Target, a transcription elongation factor from Thermoprotei (possibly one domain of it): MGRRKKRKKVVPKVVKRLPKIFLCPNCGRQSLSIAMTPIEGSDYSEAVARCGECGLCIKVVVPKLYQPVDAYGKVIDIFESFEGDIEEAISRNECIGGGANTNEPGESGEVPP
Starting binder, a 74-residue minibinder: DDNEEIYELIELIFRLIRTEPEAAREEIEEFREIIERRAAGGEDEEFIRYAEILYRYFIRRLRRILRRRRRRRR

Here is the predicted structure of the unmutated complex.
């Protein structure tokens, strides 16, 4: 019957921009998803990047108009500047980041600055 | 899905950069050429921004690894 023209006309695409999948800077798999949640009453959103393969979790507060790819740039910057033990944070199921919440204390006592 | 080959190149670079940094350098240069061609065509702006972030990450990581190896050997 006719062929379908799969031209994207308008992807509305995605309006609902489902979280995009990005390269995880820790394990190298294409498995890092970024969820953007607007922070009520502010001009910011919280971006939470999680890797389904290795367990990396990074949180960062970004301007509300950021798209996930823009948040990914901040996620990479945080990953590269993190001076703690990434694998320890992952094993504790803790998110790292400089924005929305310092991680809840892992009950491991004091953490040097 | 012409991006599948690029995603495979990205994963290859990540795998090589720790163990074979000289080979990784060659693949990173190919990746940059791909980014430049696609950017000149004006398509896929979100993908190009993603790829540029990755390129900068790979170059910084490569330089750190090569600098660390040179100092340990000296």
């Amino acid at each position: 019957m006719g062929r379908r023209k799969k031209r994207k006309k308008v992807v509305p695409k995605v309006v609902k921009r489902l979280p995009k999948i990005f390269l995880c800077p820790n394990c190298g798999r294409q498995s890092l998803s970024i969820a953007m949640t607007p922070i009520e009453g502010s001009d910011y959103s919280e971006a939470v990047a999680r890797c389904g393969e290795c367990g990396l979790c990074i949180k960062v507060v970004v301007p509300k108009l950021y798209q996930p790819v823009d948040a990914y740039g901040k996620v990479i910057d945080i990953f590269e500047s993190f001076e703690g033990d990434i694998e320890e944070a992952i094993s504790r199921n803790e998110c790292i980041g400089g924005g929305a919440n310092t991680n809840e204390p892992g009950e491991s006592g004091e953490v040097p600055p | 899905d012409d991006n599948e080959e690029i995603y495979e190149l990205i994963e290859l670079i990540f795998r090589l950069i720790r163990t074979e940094p000289e080979a990784a350098r060659e693949e990173i240069e190919e990746f940059r050429e791909i980014i430049e061609r696609r950017a000149a065509g004006g398509e896929d702006e979100e993908f190009i921004r993603y790829a540029e972030i990755l390129y900068r990450y790979f170059i910084r990581r490569l330089r750190r690894i090569l600098r660390r190896r040179r100092r340990r050997r000296r």

The site on the target has two halves. One is a strand and loop running from F22 to Q30, with greasy L23, exposed backbone and the positive charge of R29. The other is a helix from V69 to E80, where V69, Y72, G73 and I76 offer a mostly nonpolar surface and D70, D77 and E80 add negative charge. The binder's helix 1 lies along the loop, helix 3 spans the strand and the target's helix, and helix 2 stays away from the interface.

Structures here are predicted, and each reported effect on binding rests on a computational interface score, not on an experiment. Each design is compared with the parent sequence, the best design so far.

### Design 1: F14->H/E46->S

Binder F14, on helix 1, rests against target P25, C27 and G28. E46, on helix 3, only grazes K20, Q67 and V69. Together the mutations are expected to enhance affinity, and the design becomes the parent sequence. H14 now hydrogen-bonds to the backbone of P25 while still touching G28, and binder E11 gains a hydrogen bond to the backbone of Q30. A likely reason is that histidine can satisfy exposed loop backbone, which phenylalanine cannot.

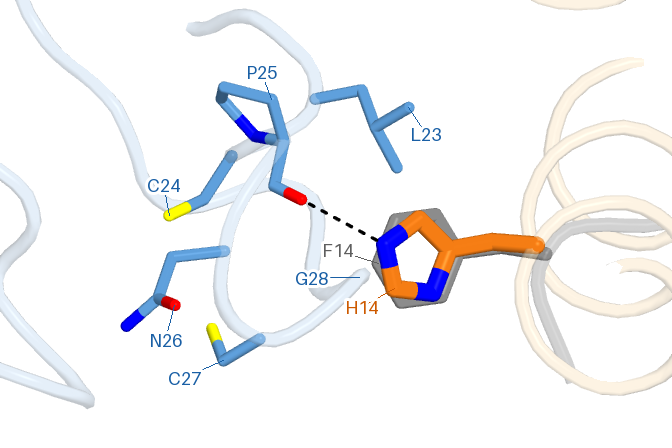
F14->H on the binder, old side chain gray and new one orange, beside target residues L23 to G28 in blue. In every panel, a dashed line is a polar contact in that particular model; a bond that most other predictions lack is treated as absent in the text.

### Design 2: E11->P/R49->E/I53->V/Y57->R

In the parent sequence, E11 contacts Q30 and hydrogen-bonds to its backbone. The other three sit on helix 3: R49 lies on V69 and pairs with D70, I53 covers Y72 and G73, and Y57 covers P25, I76 and E80. This combination is expected to reduce affinity severely, so the parent sequence stays. No reliable bound arrangement is predicted, leaving no new contacts to read. One probable contributor is R49->E, which would set a negative charge against D70.

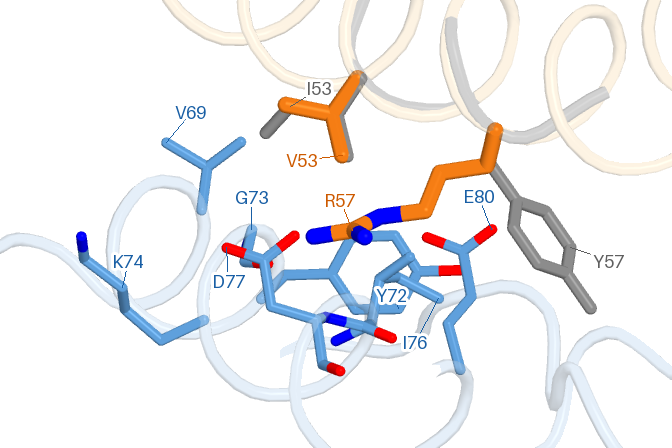
Y57->R and I53->V, laid onto the earlier design's pose, near target V69, Y72, G73, I76 and E80.

### Design 3: Y7->S/E11->I/Y50->H/R60->K

Y7 and E11 both contact target Q30 from helix 1. On helix 3, Y50 lies against F22 and Y72 and hydrogen-bonds to Q30 and to the backbone of L23, while R60 pairs with E80. Affinity is again expected to fall drastically, and the parent sequence is kept. The predicted complex is too uncertain to assign contacts. Three of the four mutations shrink or remove groups that met Q30, F22 or Y72, which may be the problem; R60->K at least preserves the charge.

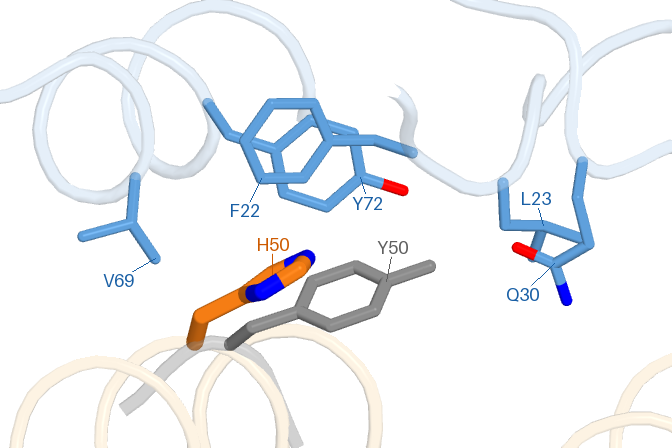
Y50->H, laid onto the earlier design's pose, with target F22, L23, Q30 and Y72.

### Design 4: L54->N/Y57->F

Both residues are on helix 3. L54 bridges target L23 and Y72; Y57 covers P25, I76 and E80. The pair is expected to reduce affinity, plainly but not drastically, and is not carried forward. N54 keeps Y72, adding a hydrogen bond to it, but leaves L23. F57 keeps its neighbors and adds F79. The lost nonpolar contact with L23 is a plausible cost, though the two mutations are not separated here.

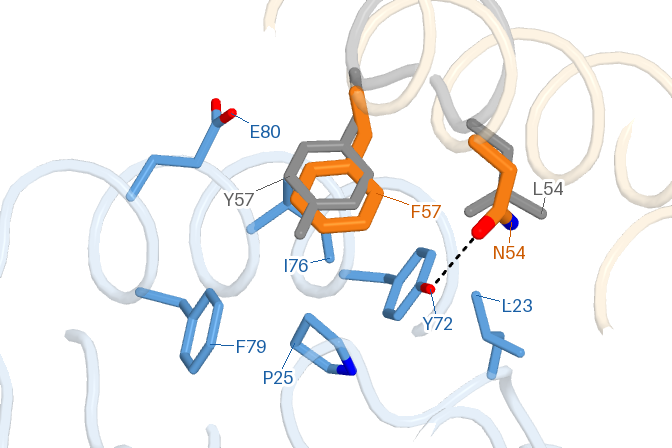
L54->N and Y57->F, with the old binder laid onto the new pose, near target L23, P25, Y72, I76 and F79.

### Design 5: E11->M/Y57->F

E11 contacts Q30 and hydrogen-bonds to its backbone; Y57 covers P25, I76 and E80. This design is expected to leave affinity about where it was, and the parent sequence stands. M11 gives up the hydrogen bond and rests on R29 instead, while F57 again reaches F79. Methionine's long nonpolar chain may compensate for the lost polar contact.

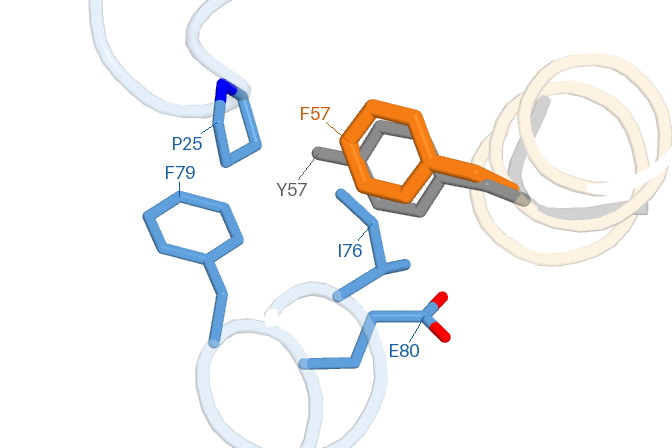
Y57->F, with the old binder laid onto the new pose, beside target P25, I76, F79 and E80.

### Design 6: E11->K/H14->F/T19->R/A39->K

E11 holds Q30, and H14 hydrogen-bonds to the backbone of P25 and touches G28. T19 and A39 have no lasting contact with the target. The set is expected to reduce affinity by a wide margin, and the parent sequence remains. F14 recovers broad contact with L23, P25, C27 and G28, but K11 finds no stable partner, and Y50 loses its hydrogen bond to Q30. Lysine's positive charge probably suits the neighborhood of R29 poorly.

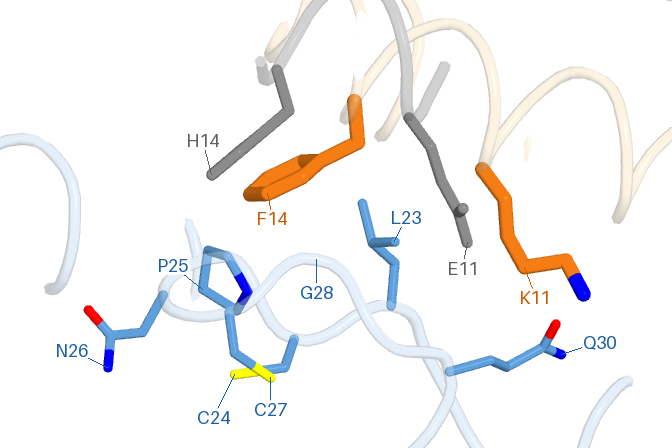
H14->F and E11->K near target L23, P25, C27, G28 and Q30.

### Design 7: I10->M/R15->K

I10 touches target L23 from helix 1, whereas R15 has no steady contact. The two mutations are expected to enhance affinity, and both enter the parent sequence. M10 makes only light contact with L23 and Q30, and K15 still makes none. H14 gains contacts with L23 and C27. These modest shifts do not clearly explain the gain, nor do they show which mutation matters.

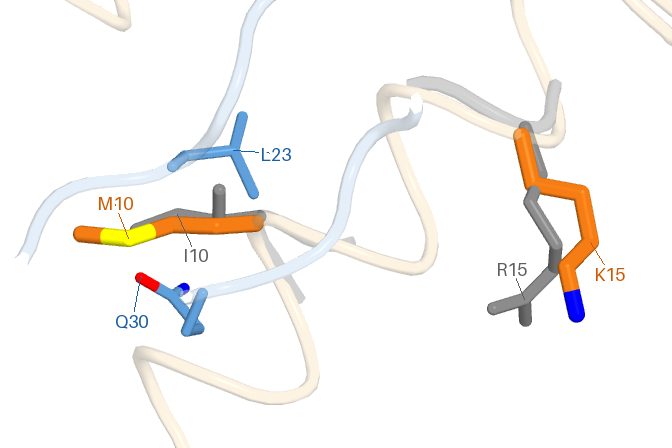
I10->M and R15->K near target L23 and Q30.

### Design 8: L54->N/Y57->F

The pair from design 4 returns in the new parent sequence, where L54 still bridges L23 and Y72 and Y57 still covers P25, I76 and E80. This time affinity is expected to be essentially unchanged, and the parent sequence is retained. N54 hydrogen-bonds to Y72 and F57 reaches F79, as before. M10 now settles on L23, which may make up for the contact that leucine gave.

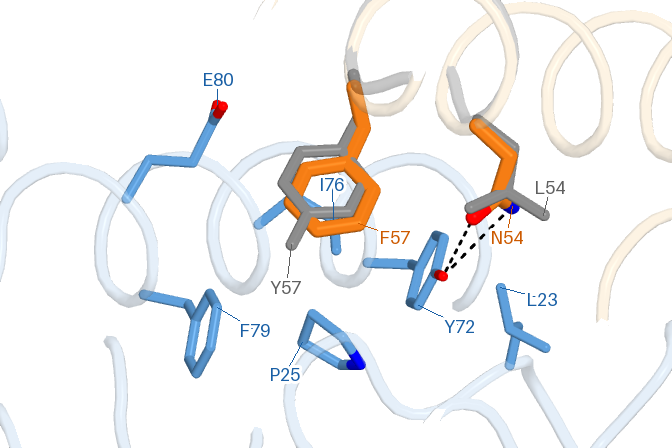
L54->N and Y57->F near target L23, P25, Y72, I76 and F79.

### Design 9: M10->L/D44->N/R49->L/I53->L

M10 grazes L23 and Q30, and D44, in a loop, touches nothing on the target. R49 lies on V69 and pairs with D70; I53 covers V69, Y72 and G73. The combination is expected to cut affinity heavily and is set aside. L10 sits more firmly on L23 and N44 reaches R17, but L49 has no charge to offer D70 and L53 misses Y72. Hydrogen bonds from Y7 and E11 to Q30 also disappear. The unpaired D70 is a likely part of the cost.

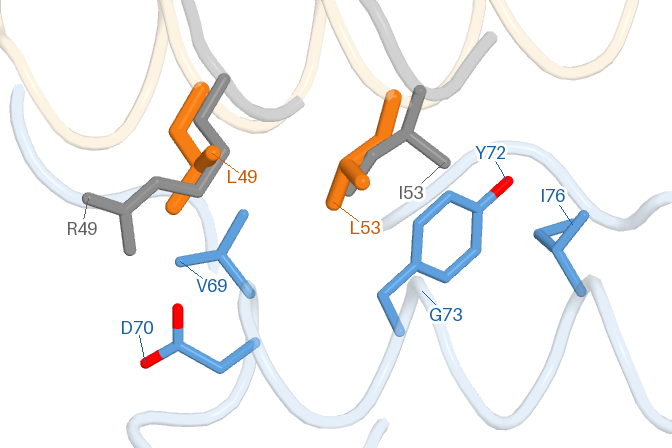
I53->L and R49->L near target V69, D70, Y72 and G73.

### Design 10: D2->L/E11->I/E27->Y/L54->N

D2 and E27 lie off the interface. E11 contacts Q30 and hydrogen-bonds to its backbone, and L54 bridges L23 and Y72. Predicted affinity drops steeply, and the parent sequence holds its place. N54 again bonds to Y72, but I11 merely brushes L23 and G28, Y7 loses its backbone hydrogen bond to Q30, and H14 no longer touches L23 or P25. Isoleucine, shorter than methionine, may be unable to maintain contact around Q30.

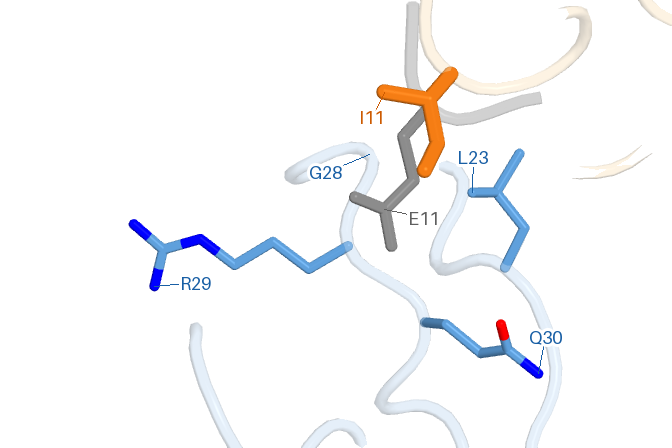
E11->I near target L23, G28, R29 and Q30.

### Design 11: D1->S/A40->R/Y57->F/I65->A

Only Y57 meets the target, covering P25, I76 and E80; D1, A40 and I65 make no steady contact. The four mutations together are expected to enhance affinity, and they become part of the parent sequence. F57 adds F79 to its contacts, and E11 now reaches R29. An aromatic ring without a hydroxyl suits the nonpolar patch, but Y57->F gave no gain in earlier pairs, so the improvement cannot be credited to it alone.

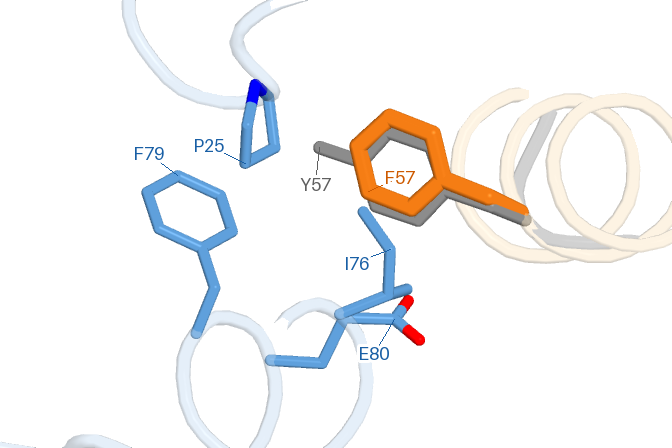
Y57->F near target P25, I76, F79 and E80.

### Design 12: N3->Q/E11->M

N3 is away from the target. E11 now contacts R29 and Q30, forms a salt bridge with R29 and hydrogen-bonds to the backbone of Q30. Affinity is expected to stay level, so the parent sequence does not change. M11 loses both polar interactions yet still covers R29 and Q30, and H14 gains L23. Retained nonpolar contact may offset the lost charge pairing.

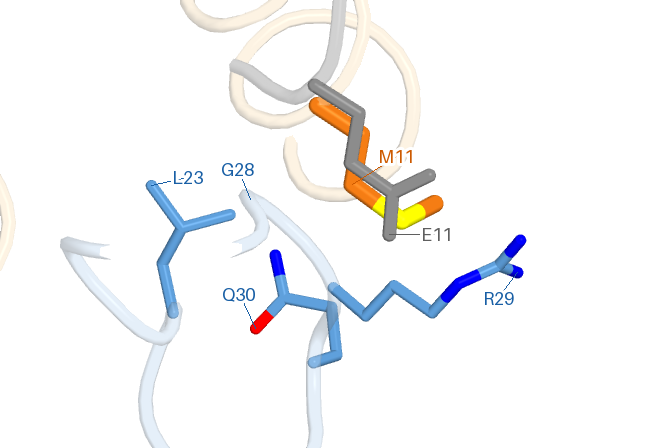
E11->M near target L23, G28, R29 and Q30.

### Design 13: M10->S/E11->R/Y50->M/F57->Y

M10 grazes L23 and Q30, and E11 pairs with R29. Y50 covers F22 and Y72 with hydrogen bonds to Q30 and the backbone of L23, and F57 covers P25, I76, F79 and E80. The design is expected to weaken binding greatly and is dropped. Y57 gains a hydrogen bond to the backbone of P25, but M50 loses both of Y50's, and R11 faces R29. That clash of like charges is a probable contributor.

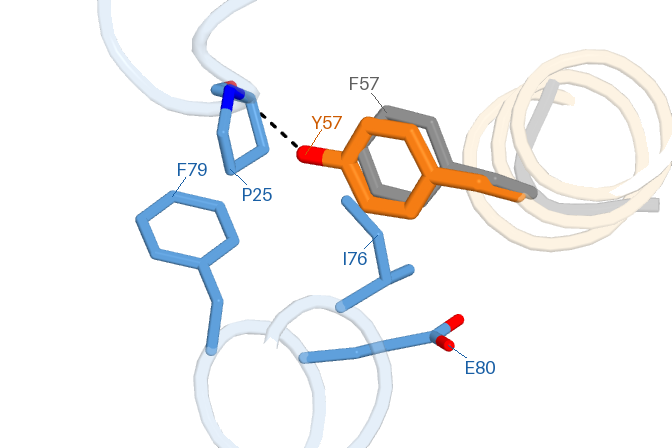
F57->Y near target P25, I76, F79 and E80.

### Design 14: E11->L/Y50->K/I53->L/R60->K

E11 pairs with R29, Y50 covers F22 and Y72, I53 covers Y72 and G73, and R60 pairs with E80. Affinity is expected to collapse, leaving the parent sequence in place. No dependable pose emerges, so individual effects stay hidden. Replacing aromatic Y50 with a charged lysine beside F22 and Y72 is a reasonable suspect.

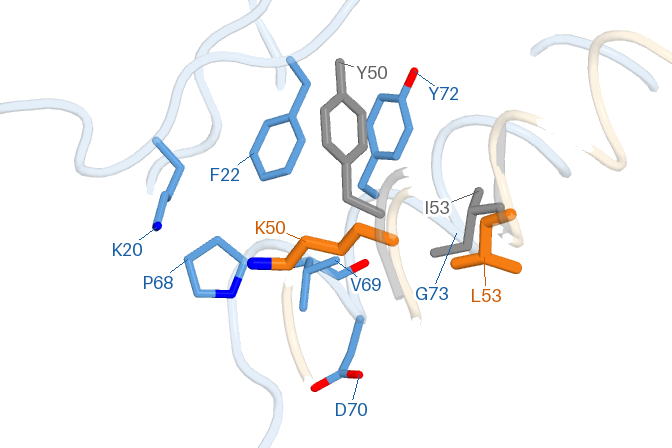
Y50->K and I53->L, laid onto the earlier design's pose, near target F22, V69, Y72 and G73.

### Design 15: L54->N/Y55->H

L54 bridges L23 and Y72; its neighbor Y55 has no steady target contact. The pair is expected to be neutral for affinity, and the parent sequence continues. N54 hydrogen-bonds to Y72 but leaves L23, which M10 takes up, as in design 8. That substitution of one nonpolar contact for another may explain the balance.

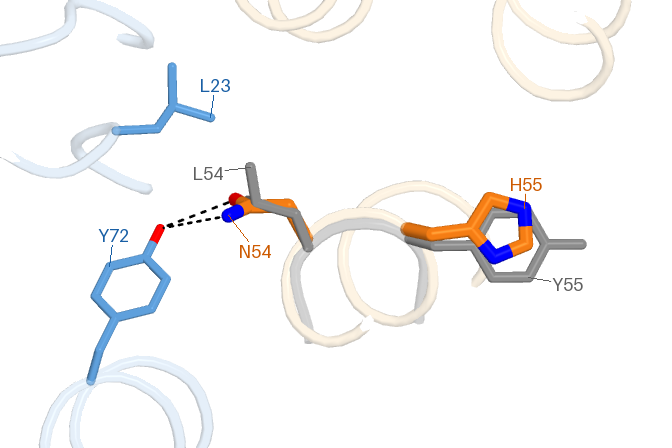
L54->N and Y55->H, with the old binder laid onto the new pose, near target L23 and Y72.

### Design 16: E11->M/A23->L

E11 pairs with R29 and holds Q30, while A23, on helix 2, is remote from the target. Once more, little change in affinity is expected, and the parent sequence is kept. M11 still covers R29 and Q30, and H14 gains L23. Y50 picks up P19 but loses its hydrogen bond to Q30. Methionine's nonpolar contact again seems to balance the missing charge.

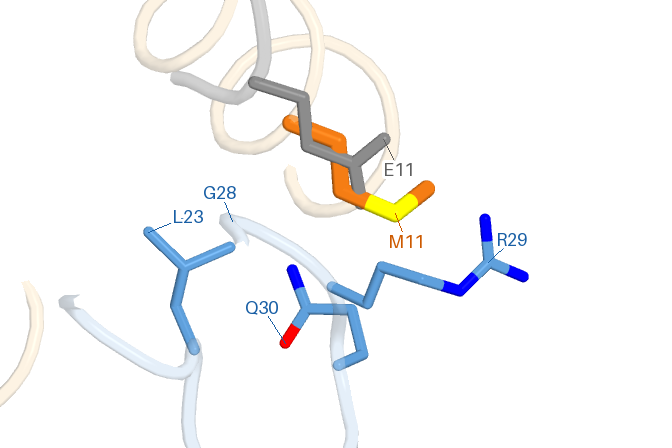
E11->M near target L23, G28, R29 and Q30.

### Design 17: E11->N/Y50->Q/L54->K/F57->P

E11 pairs with R29, Y50 covers F22 and Y72, L54 bridges L23 and Y72, and F57 covers P25, I76, F79 and E80. The combination is expected to reduce affinity profoundly, and the parent sequence survives. No trustworthy bound arrangement is predicted. Proline tends to disrupt helices, so F57->P may disturb helix 3 as well as remove an aromatic contact.

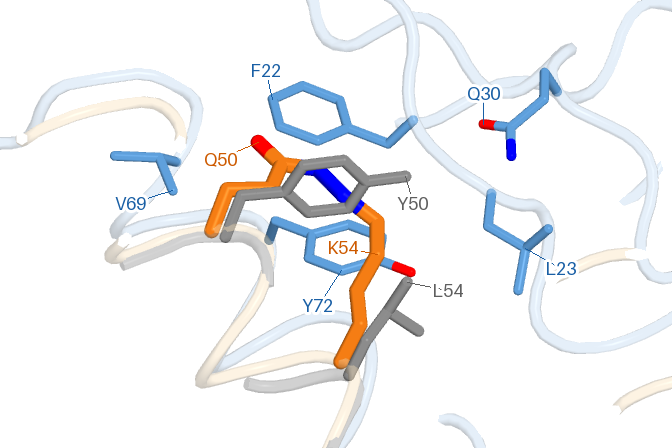
Y50->Q and L54->K, laid onto the earlier design's pose, near target F22, L23, Q30 and Y72.

### The best design

Design 11 remains the best, with a predicted affinity far above that of the starting binder. It combines the mutations of designs 1, 7 and 11.

Best binder: SDNEEIYELMELIHKLIRTEPEAAREEIEEFREIIERRARGGEDESFIRYAEILYRFFIRRLRRALRRRRRRRR

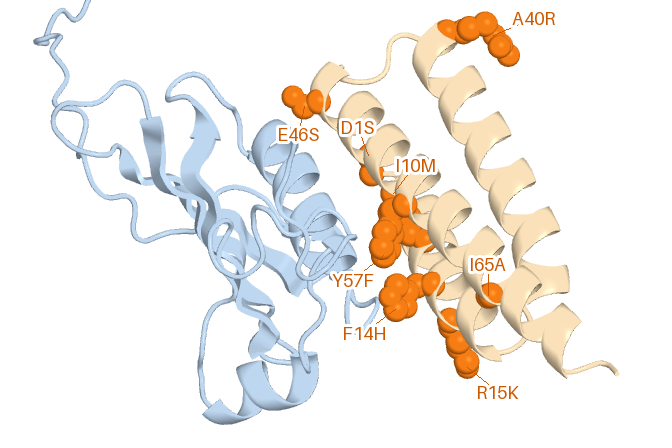
The whole complex, target pale blue and binder pale orange, with side chains that differ from the start as orange spheres.

### What this target wants from a binder

On helix 3, the predictions favor keeping Y50, an aromatic that also hydrogen-bonds, against F22, L23 and Y72. Every design replacing it, with H, M, K or Q, fares far worse, though always alongside other mutations. The same caution applies to I53, where V and L appear only in failing sets, and to R49, whose positive charge answers D70. R60 faces E80; lysine there appears only in poor combinations, so its own effect is unknown.

Position 57 favors an aromatic over P25, I76 and F79. Both Y and F are workable, while R and P appear only in sharply weakened designs. Position 54 is more forgiving: L reaches both L23 and Y72, and N can be neutral when M10 covers L23.

On helix 1, position 11 favors E, which can pair with R29 and bond to Q30, or M, which covers them without charge. Positive residues risk repelling R29, and I, L, N and P occur only in failing combinations. H14 suits the exposed backbone of P25, though its benefit was never isolated from E46->S. M10 belongs to the best design, but its advantage over I is not separated from R15->K. Y7 meets Q30 partly through its own backbone, and its one replacement, S, came in a poor set.

Overall, the predictions favor aromatic and nonpolar side chains over the strand and helix, positive charge opposite D70 and E80, and polar groups that satisfy the loop backbone. They advise against positive charge beside R29, negative charge beside D70, and proline within the contacting helices.